An arginine in one of the target's loops is approached from both sides of the antibody: in the starting model, the heavy and light chains each contact it. Around it lie more arginines and lysines, so the site is strongly basic, with a few small or uncharged residues between the charges. The target is the type IV toxin-antitoxin system AbiEi family antitoxin domain-containing protein from Corynebacterium hesseae, and the binder is an antibody Fv. Every structure and every binding outcome described here was computed, not measured.

Target sequence: MKAWTTAELREMGLSKEAIRRKLRAGKLFRVHRGIYSDEWSPLAVARALAHGLSRIHFTGKTAREIHLGRKLTFPLEAEGPRTLKGKNFEVTHSRLSATTKVNDLPVVQVLWAARRLAGLESLVLRPS

Starting antibody, heavy then light chain: VH: QVQLQESGPGLVAPSQSLSITCTVSGFSLTDYDVNWVRQPPGKGLEWLGMITEDGDTYYNSALKSRLSISKDNSKSQVFLKMNSLHTDDTARYYCARDELEGFDYWGQGTTLTVSS VL: DIVLTQSPASLSASVGETVTITCRASGNIKKALAWYQQKQGKSPQLLVYYASKLADGVPSRFSGSGSGTQYSLKINSLQPEDFGSYYCQHLDSDGATFGGGTKLEIK

Folding the sequences together gives this model.
């Protein structure tokens, strides 16, 4: 599964109309404004969001699914520099968190999630 | 030929609401995003918000509580509403087409003066 | 939120000179940066997108460059029609922000 920004598709030589044709044909999926994937699944969407949005990382139930090696489910939960709601995901505004990569996805560290649970009641259900 | 044209009230009293219409031609609102930008006299450009081809809206975080953007695809119109006006909202208001790379076409802008 | 710091705020230059305007981002914006020219009393016009690509119809004396947090607009061999204000802009998937602008005065 591959993900692109609009800039990357244009650098590959696709015109804006070519992008629209691929979307209509089901050969490309619009994950969010300016962010595309060649597949539609929670994992493909997670990879596309991580590729196209600045400084996001997965948190909450999505972080638990990633760390446990479980199948991801919508909606995806992430943190980043701006609050953002999409159809299948939510980014909450957050300061920098301790993060790592699991399965090539940026995700809060297990120890960071535990410390957040100690400081934030909403995270009490997220042990490693 | 791509065109955008703003129309608005010109003069509004403080605490009232602003409503500006952007009428577009030469493209479909289902194919492009439209952005709103303002420019106070003698000052720089400030992005206000946008409505996407799919109808999703995004706003400048500092102004989000006062802004509402909507559109009517069949009438080729985009609407900006701003509540609780104050004199600092005096500016020229533009709508602009977004090709996902930059704002390639702009309207001429319409001036709003907020004065008692 | 990304903040763009544009410099200088103003500059004067003679016809035929080369000038450079800079735009610094508060975080890595991955070349998602555009440049606009605004002549007195007119709407802004797109000059550059994706940091370095010229918009259609823009003279080749304009060029954009940069990556990460540092971006520049260069104008070679200034012409009388180049005076006005210049703005950098960051675009992302859910919004935009503008730099503070640079006023270019031609002597």
């Amino acid at each position: 599964m591959k993900a692109w920004t609009t800039a990357e598709l244009r650098e590959m030589g696709l015109s804006k109309e070519a992008i629209r044709r691929k979307l209509r044909a089901g050969k490309l999926f619009r994950v969010h404004r300016g962010i595309y994937s060649d597949e539609w699944s929670p994992l493909a969407v997670a990879r596309a969001l991580a590729h196209g949005l600045s400084r996001i990382h997965f948190t909450g139930k999505t972080a638990r699914e990633i760390h446990l090696g479980r199948k991801l489910t919508f909606p995806l939960e992430a943190e980043g520099p701006r609050t953002l709601k999409g159809k299948n995901f939510e980014v909450t505004h957050s300061r920098l968190s301790a993060t790592t990569k699991v399965n090539d996805l940026p995700v809060v560290q297990v120890l960071w999630a535990a410390r957040r649970l100690a400081g934030l009641e909403s995270l009490v259900l997220r042990p490693s | 030929q791509v065109q955008l044209q703003e129309s608005g009230p010109g003069l509004v009293a403080p605490s009232q609401s602003l409503s500006i219409t952007c009428t577009v031609s030469g493209f479909s609102l289902t194919d492009y995003d439209v952005n709103w930008v303002r420019q106070p006299p003698g000052k720089g450009l400030e992005w206000l918000g946008m409505i996407t081809e799919d109808g999703d809206t995004y706003y400048n975080s500092a102004l989000k509580s006062r802004l509402s953007i909507s559109k009517d695809n069949s009438k080729s119109q985009v609407f900006l509403k701003m509540n609780s006006l104050h004199t600092d909202d005096t500016a020229r208001y533009y709508c602009a087409r977004d090709e996902l790379e930059g704002f390639d076409y702009w309207g001429q802008g319409t001036t709003l003066t907020v004065s008692s | 939120d990304i903040v763009l710091t544009q410099s200088p705020a103003s500059l004067s230059a003679s016809v035929g000179e080369t000038v450079t305007i800079t735009c610094r981002a508060s975080g890595n914006i991955k070349k998602a940066l555009a440049w606009y020219q605004q002549k007195q009393g007119k709407s802004p016009q797109l000059l550059v997108y994706y940091a370095s690509k010229l918009a259609d119809g823009v003279p080749s004396r304009f060029s954009g460059s940069g990556s990460g947090t540092q971006y520049s607009l260069k104008i070679n061999s200034l012409q009388p029609e180049d005076f006005g204000s210049y703005y950098c802009q960051h675009l992302d998937s859910d919004g935009a922000t503008f730099g503070g602008g640079t006023k270019l005065e031609i002597k």

Residues are numbered sequentially along each chain, not by an antibody scheme. The loop arginine is target Arg33. In the starting model, heavy Asp33 and Asp98 formed salt bridges with it, while heavy Met50 and Leu100 packed against it. Heavy Glu53 paired with target Arg30, and heavy Glu101 with Arg10 and Lys16. Light Asp92 and Asp94 both bridged Arg82. This design was the first baseline.

The first round tested heavy p.Leu100His in CDR-H3, where the leucine had packed on target Arg33. Predicted affinity was lower, and the baseline stood. The histidine could not be placed reliably. A plausible reason is that a polar, sometimes positively charged ring suits a neighboring arginine poorly.

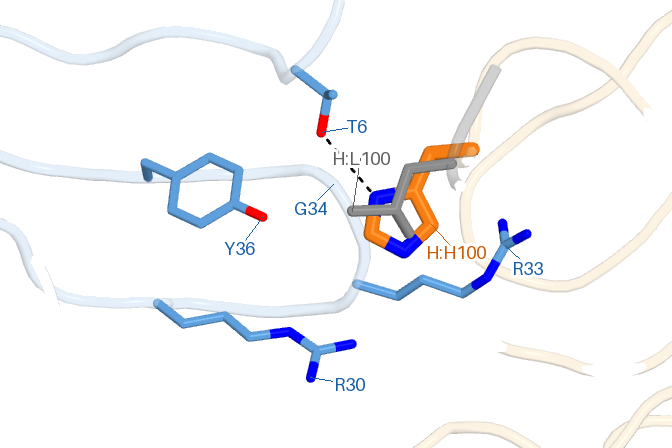
Heavy p.Leu100His, with the old side chain in gray, the new one in orange and target Thr6, Arg30, Arg33, Gly34 and Tyr36 in blue. Throughout, dashed lines are the polar contacts of just the one model drawn; the text counts only contacts that most of the models share.

The second round paired heavy p.Glu99Asp with heavy p.Leu100Ser. Glu99 had only grazed target Lys16, and Leu100 had packed on Arg33. Predicted affinity was essentially unchanged, so the baseline was kept. Asp99 gained a backbone hydrogen bond to Lys16, but Ser100 made only glancing contacts and heavy Glu101 lost its salt bridge with Lys16. These gains and losses may have offset each other.

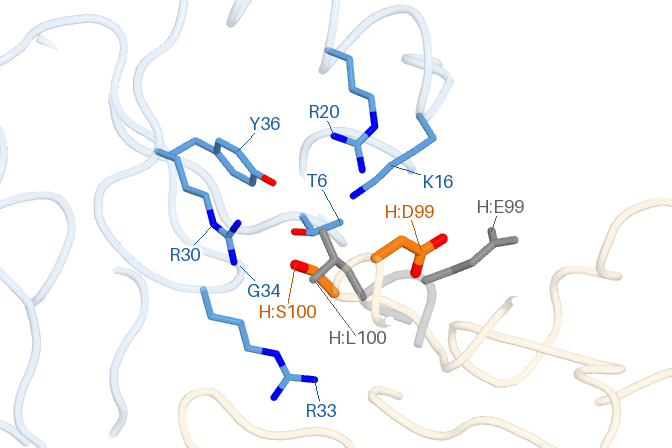
Heavy p.Leu100Ser and p.Glu99Asp beside target Thr6, Lys16, Arg20, Arg30, Arg33, Gly34 and Tyr36.

Next came heavy p.Asp54Pro in CDR-H2 with light p.Asp94Pro in CDR-L3. Asp54 had lain close to target Arg30 with little contact; Asp94 had bridged Arg82 and packed on Leu84. The pair gave lower predicted affinity and was not carried forward. Neither proline had a dependable modelled position. Both edits removed a negative charge near an arginine, a likely cost, though the round cannot divide it between them.

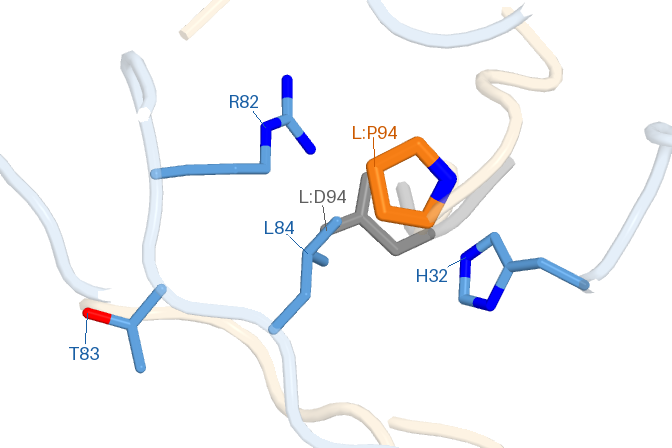
Light p.Asp94Pro with target His32, Arg82, Thr83 and Leu84.

The fourth round made heavy p.Tyr32Gln in CDR-H1, at a tyrosine that had packed on target Arg20. Again predicted affinity was lower, and the baseline remained. No trustworthy contacts could be read for the glutamine. It lacks an aromatic ring to lay against the arginine, which probably mattered.

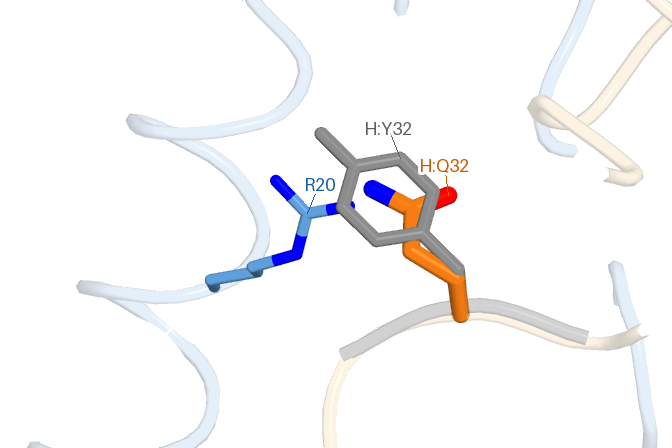
Heavy p.Tyr32Gln, laid onto the earlier design's pose, near target Arg20.

Heavy p.Asp33Gln followed, replacing the CDR-H1 aspartate that had bridged target Arg33. The edit lowered predicted affinity and was dropped. The model did not settle the glutamine's position. Glutamine is polar but uncharged, so it could not have replaced the salt bridge, and that loss is the likeliest reason.

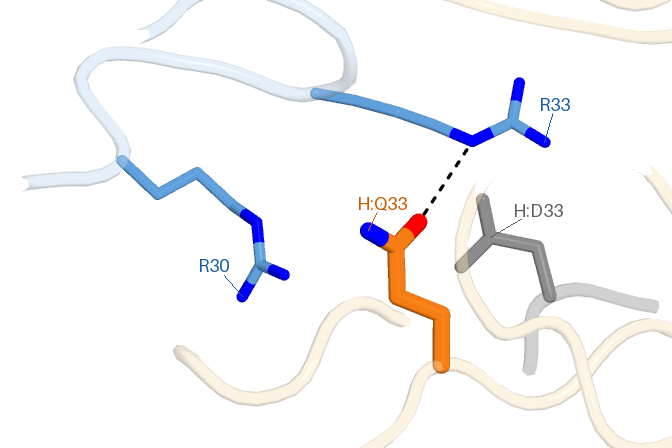
Heavy p.Asp33Gln with target Arg30 and Arg33.

Round six isolated heavy residue 99 with p.Glu99Ala. In the baseline, the glutamate had made only slight contact with target Lys16. Predicted affinity was nonetheless lower, and the edit was set aside. The alanine's placement was uncertain. Losing a negative charge near a lysine may explain the drop, even though the original contact was slight.

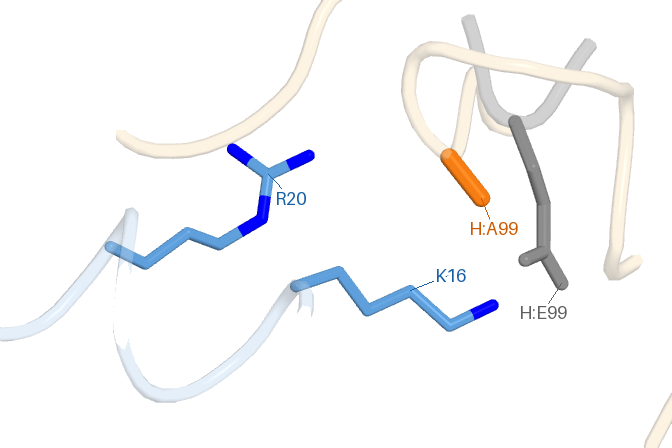
Heavy p.Glu99Ala with target Lys16 and Arg20.

The seventh round returned to heavy residue 32 with p.Tyr32Trp; the tyrosine had packed on target Arg20. This time predicted affinity was higher, and the tryptophan design became the baseline. Trp32 packed on both Lys16 and Arg20, and light Tyr50 newly packed on Glu11. The larger aromatic surface probably helped by covering more of the two basic side chains.

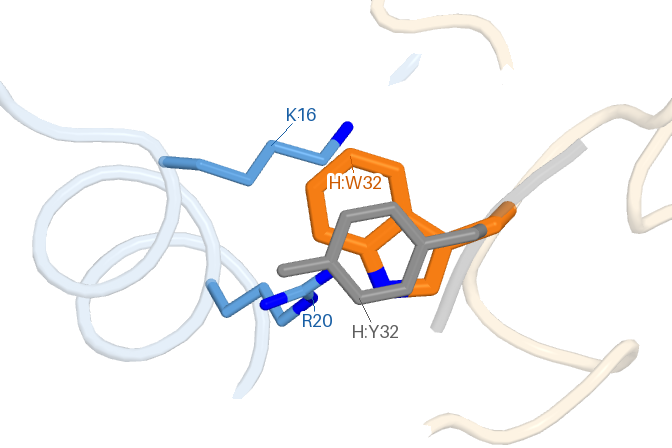
Heavy p.Tyr32Trp with target Lys16 and Arg20.

Two light-chain edits came next, p.Tyr50Arg in CDR-L2 and p.Leu91Arg in CDR-L3. Tyr50 had packed on target Ala7 and Glu11, while Leu91 had hardly met Arg33. Predicted affinity was much lower, and the baseline was unchanged. Neither arginine was placed with confidence. Adding two positive charges to a basic site is the probable fault, but their separate effects are unknown.

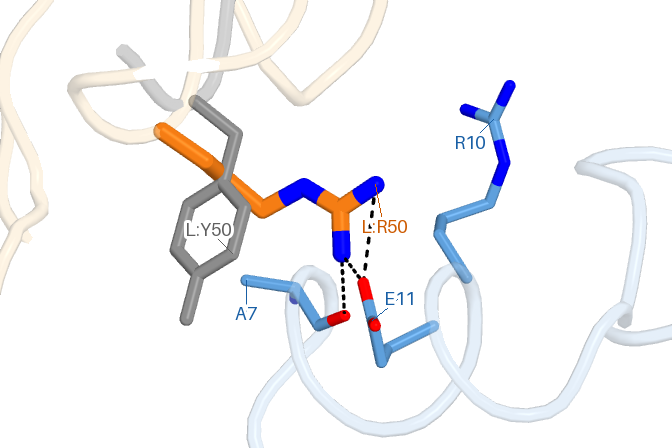
Light p.Tyr50Arg with target Ala7, Arg10 and Glu11.

Heavy p.Asp31Gln in CDR-H1 was the ninth round's edit. The aspartate had come near target Arg20 without a substantial contact. Predicted affinity was lower, and the aspartate stayed. Gln31 actually gained a backbone hydrogen bond to Arg20, so the listed contacts do not account for the result; the loss of a negative charge among arginines might.

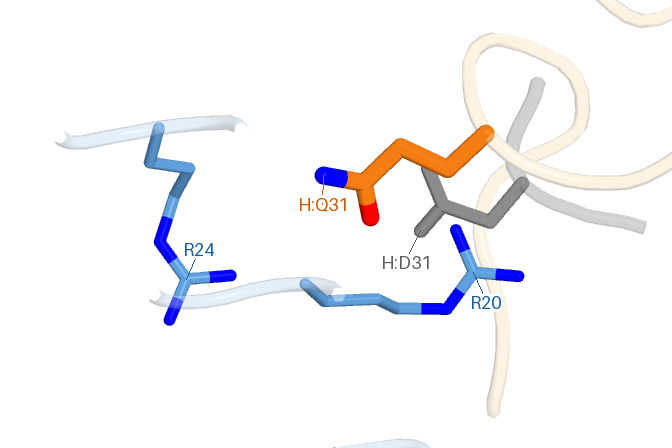
Heavy p.Asp31Gln with target Arg20 and Arg24.

Round ten combined heavy p.Asp56Asn in CDR-H2 with heavy p.Leu100Asp in CDR-H3. Asp56 had lightly touched target Lys85 and Gly86, and Leu100 had packed on Arg33 and Gly34. Predicted affinity was much higher, and both edits entered the baseline. Asp100 formed salt bridges with Arg20 and Arg30 and hydrogen bonds to Thr6 and Tyr36, whereas Asn56 only brushed Lys87. Heavy Asp33 lost its salt bridge with Arg33. The new charge pairing at residue 100 is a plausible source of the gain, but the edits were not separated.

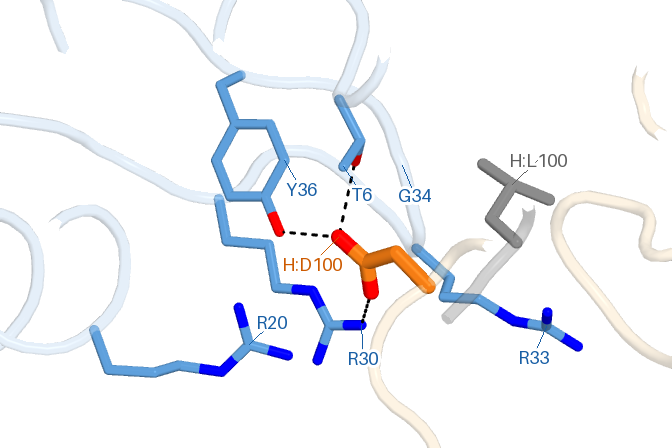
Heavy p.Leu100Asp with target Thr6, Arg20, Arg30, Arg33, Gly34 and Tyr36.

The next pair was heavy p.Glu53Leu and heavy p.Glu99Asp. Glu53 had bridged target Arg30; Glu99 had bridged Arg10 and packed on Lys16. Predicted affinity again rose greatly, and both edits were carried forward. Leu53 packed on Arg30 in place of the salt bridge, while Asp99 both packed on and bridged Lys16. The shorter acid may suit Lys16 better here, though Leu53 could equally have contributed.

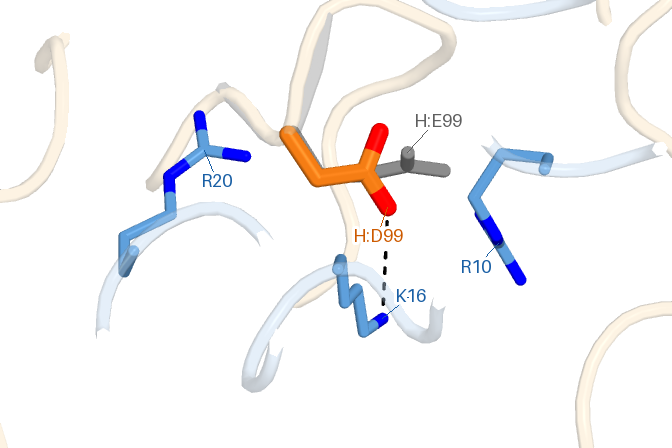
Heavy p.Glu99Asp with target Arg10, Lys16 and Arg20.

The twelfth round lengthened an acid with heavy p.Asp33Glu. In the current baseline, Asp33 bridged target Arg30. Predicted affinity fell sharply, and the aspartate was retained. Glu33 kept the salt bridge with Arg30, and light Ser93 even gained packing on Leu84. The contacts therefore do not explain the fall; the longer side chain may simply fit less well.

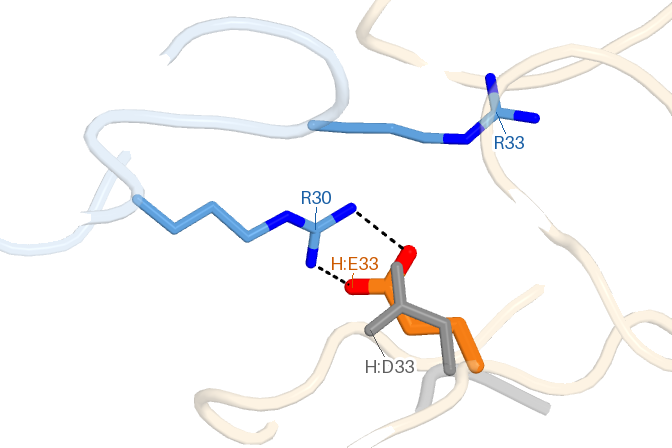
Heavy p.Asp33Glu with target Arg30 and Arg33.

Larger aromatics were then tried in the light chain, p.Tyr50Trp with p.Leu91Phe. Tyr50 had packed on target Ala7, and Leu91 had barely met Arg33. Predicted affinity was about level, so the baseline held. Trp50 still packed on Ala7 and Phe91 now packed on Arg33, but light Asp92 and Gly95 lost backbone hydrogen bonds to Arg33, and heavy Met50 lost its packing there. Those losses may have cancelled the added aromatic contact.

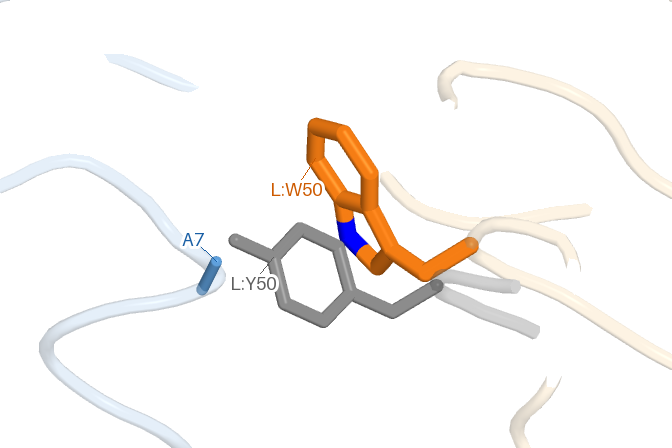
Light p.Tyr50Trp with target Ala7.

Heavy p.Asp33His and light p.Asp94Lys were tested together. Asp33 had bridged target Arg30; Asp94 had bridged Arg82 and packed on Leu84. Predicted affinity was far lower, and neither edit was kept. Neither new side chain had a reliable pose. Removing two acids and adding a lysine in basic surroundings probably introduced repulsion, but the shares remain unresolved.

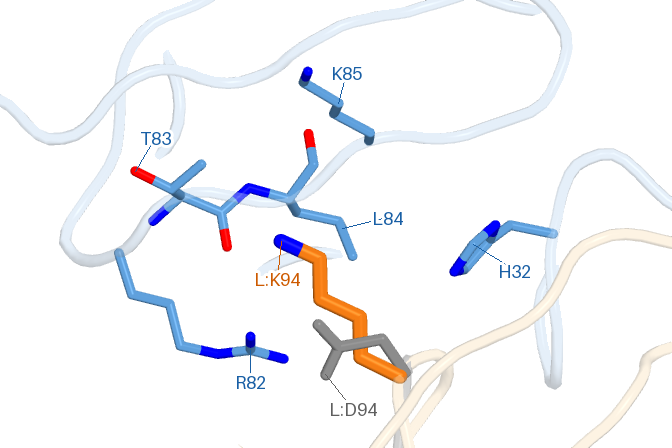
Light p.Asp94Lys, laid onto the earlier design's pose, with target His32, Arg82, Thr83, Leu84 and Lys85.

Round fifteen changed heavy p.Glu101Gln in CDR-H3. The glutamate had packed on target Thr6 and bridged Arg10. Predicted affinity barely differed, and the baseline kept its glutamate. Gln101 still packed on Thr6 and exchanged the salt bridge for a hydrogen bond to Arg10, which apparently sufficed.

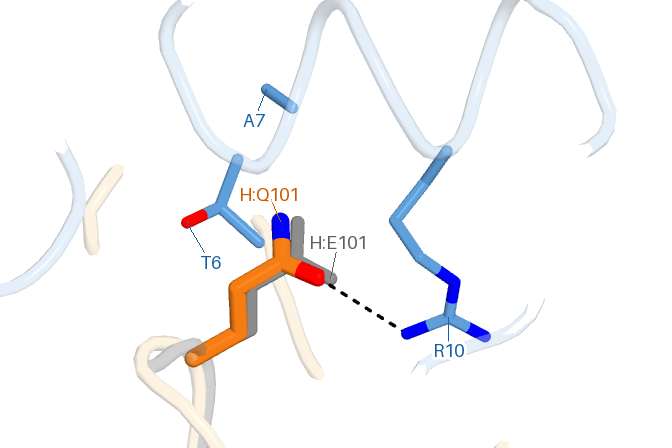
Heavy p.Glu101Gln with target Thr6, Ala7 and Arg10.

The sixteenth round joined heavy p.Asp100Ser to heavy p.Asp104Thr. Asp100 had bridged target Arg20 and Arg30 and hydrogen-bonded to Thr6 and Tyr36; Asp104 had bridged Lys16. Predicted affinity was much lower, and both aspartates stayed. The replacements had no clear modelled placement. Neither can carry the lost negative charge, the likely reason, although the damage cannot be assigned to one position.

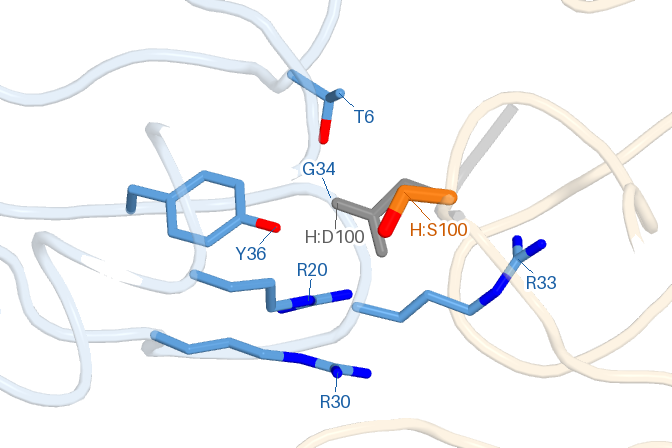
Heavy p.Asp100Ser with target Thr6, Arg20, Arg30, Arg33, Gly34 and Tyr36.

That was the last round. The best design was the baseline set in round eleven, carrying heavy Trp32, Leu53, Asn56, Asp99 and Asp100, with the light chain unchanged. Its predicted affinity was much higher than the starting antibody's.

Final antibody, heavy then light chain: VH: QVQLQESGPGLVAPSQSLSITCTVSGFSLTDWDVNWVRQPPGKGLEWLGMITLDGNTYYNSALKSRLSISKDNSKSQVFLKMNSLHTDDTARYYCARDDDEGFDYWGQGTTLTVSS VL: DIVLTQSPASLSASVGETVTITCRASGNIKKALAWYQQKQGKSPQLLVYYASKLADGVPSRFSGSGSGTQYSLKINSLQPEDFGSYYCQHLDSDGATFGGGTKLEIK

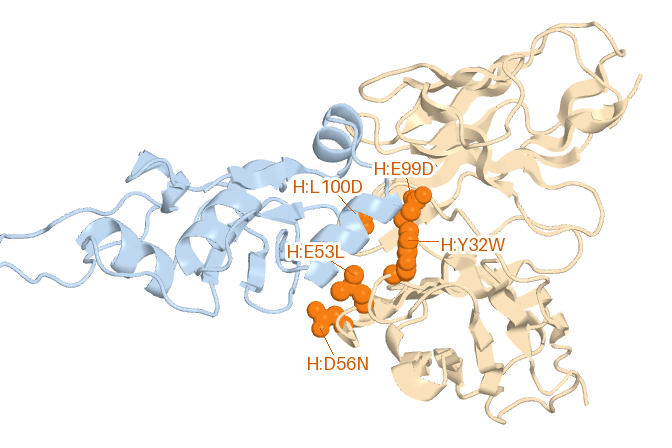
The whole final complex, with the target in pale blue, the binder in pale orange and the side chains that differ from the start as orange spheres.

The predictions favor a binder that meets this basic surface with well-placed acids. Heavy residue 33 is the clearest case: aspartate was preferred to glutamine and, by a wide margin, to glutamate, so charge alone was not enough. Heavy residue 31 also favored aspartate over glutamine. At heavy 99 an acid was favored over alanine, and aspartate was part of a strong gain, though never tested alone. Aspartate at heavy 100 looks valuable for reaching target Arg20 and Arg30, but it too was always changed alongside another residue. Heavy 101 was more tolerant, accepting a neutral polar side chain.

Between the acids, heavy 32 wants a broad aromatic, with tryptophan favored over tyrosine and glutamine disfavored. Leucine at heavy 53 is compatible with a strong design, its own share unproven. Light Tyr50 can apparently become tryptophan alongside Phe91 without gain. The edits to avoid are those that strip acids from positions facing arginines and lysines, or that add positive charge there; the evidence at light 50, 91 and 94 points that way, but only from paired edits.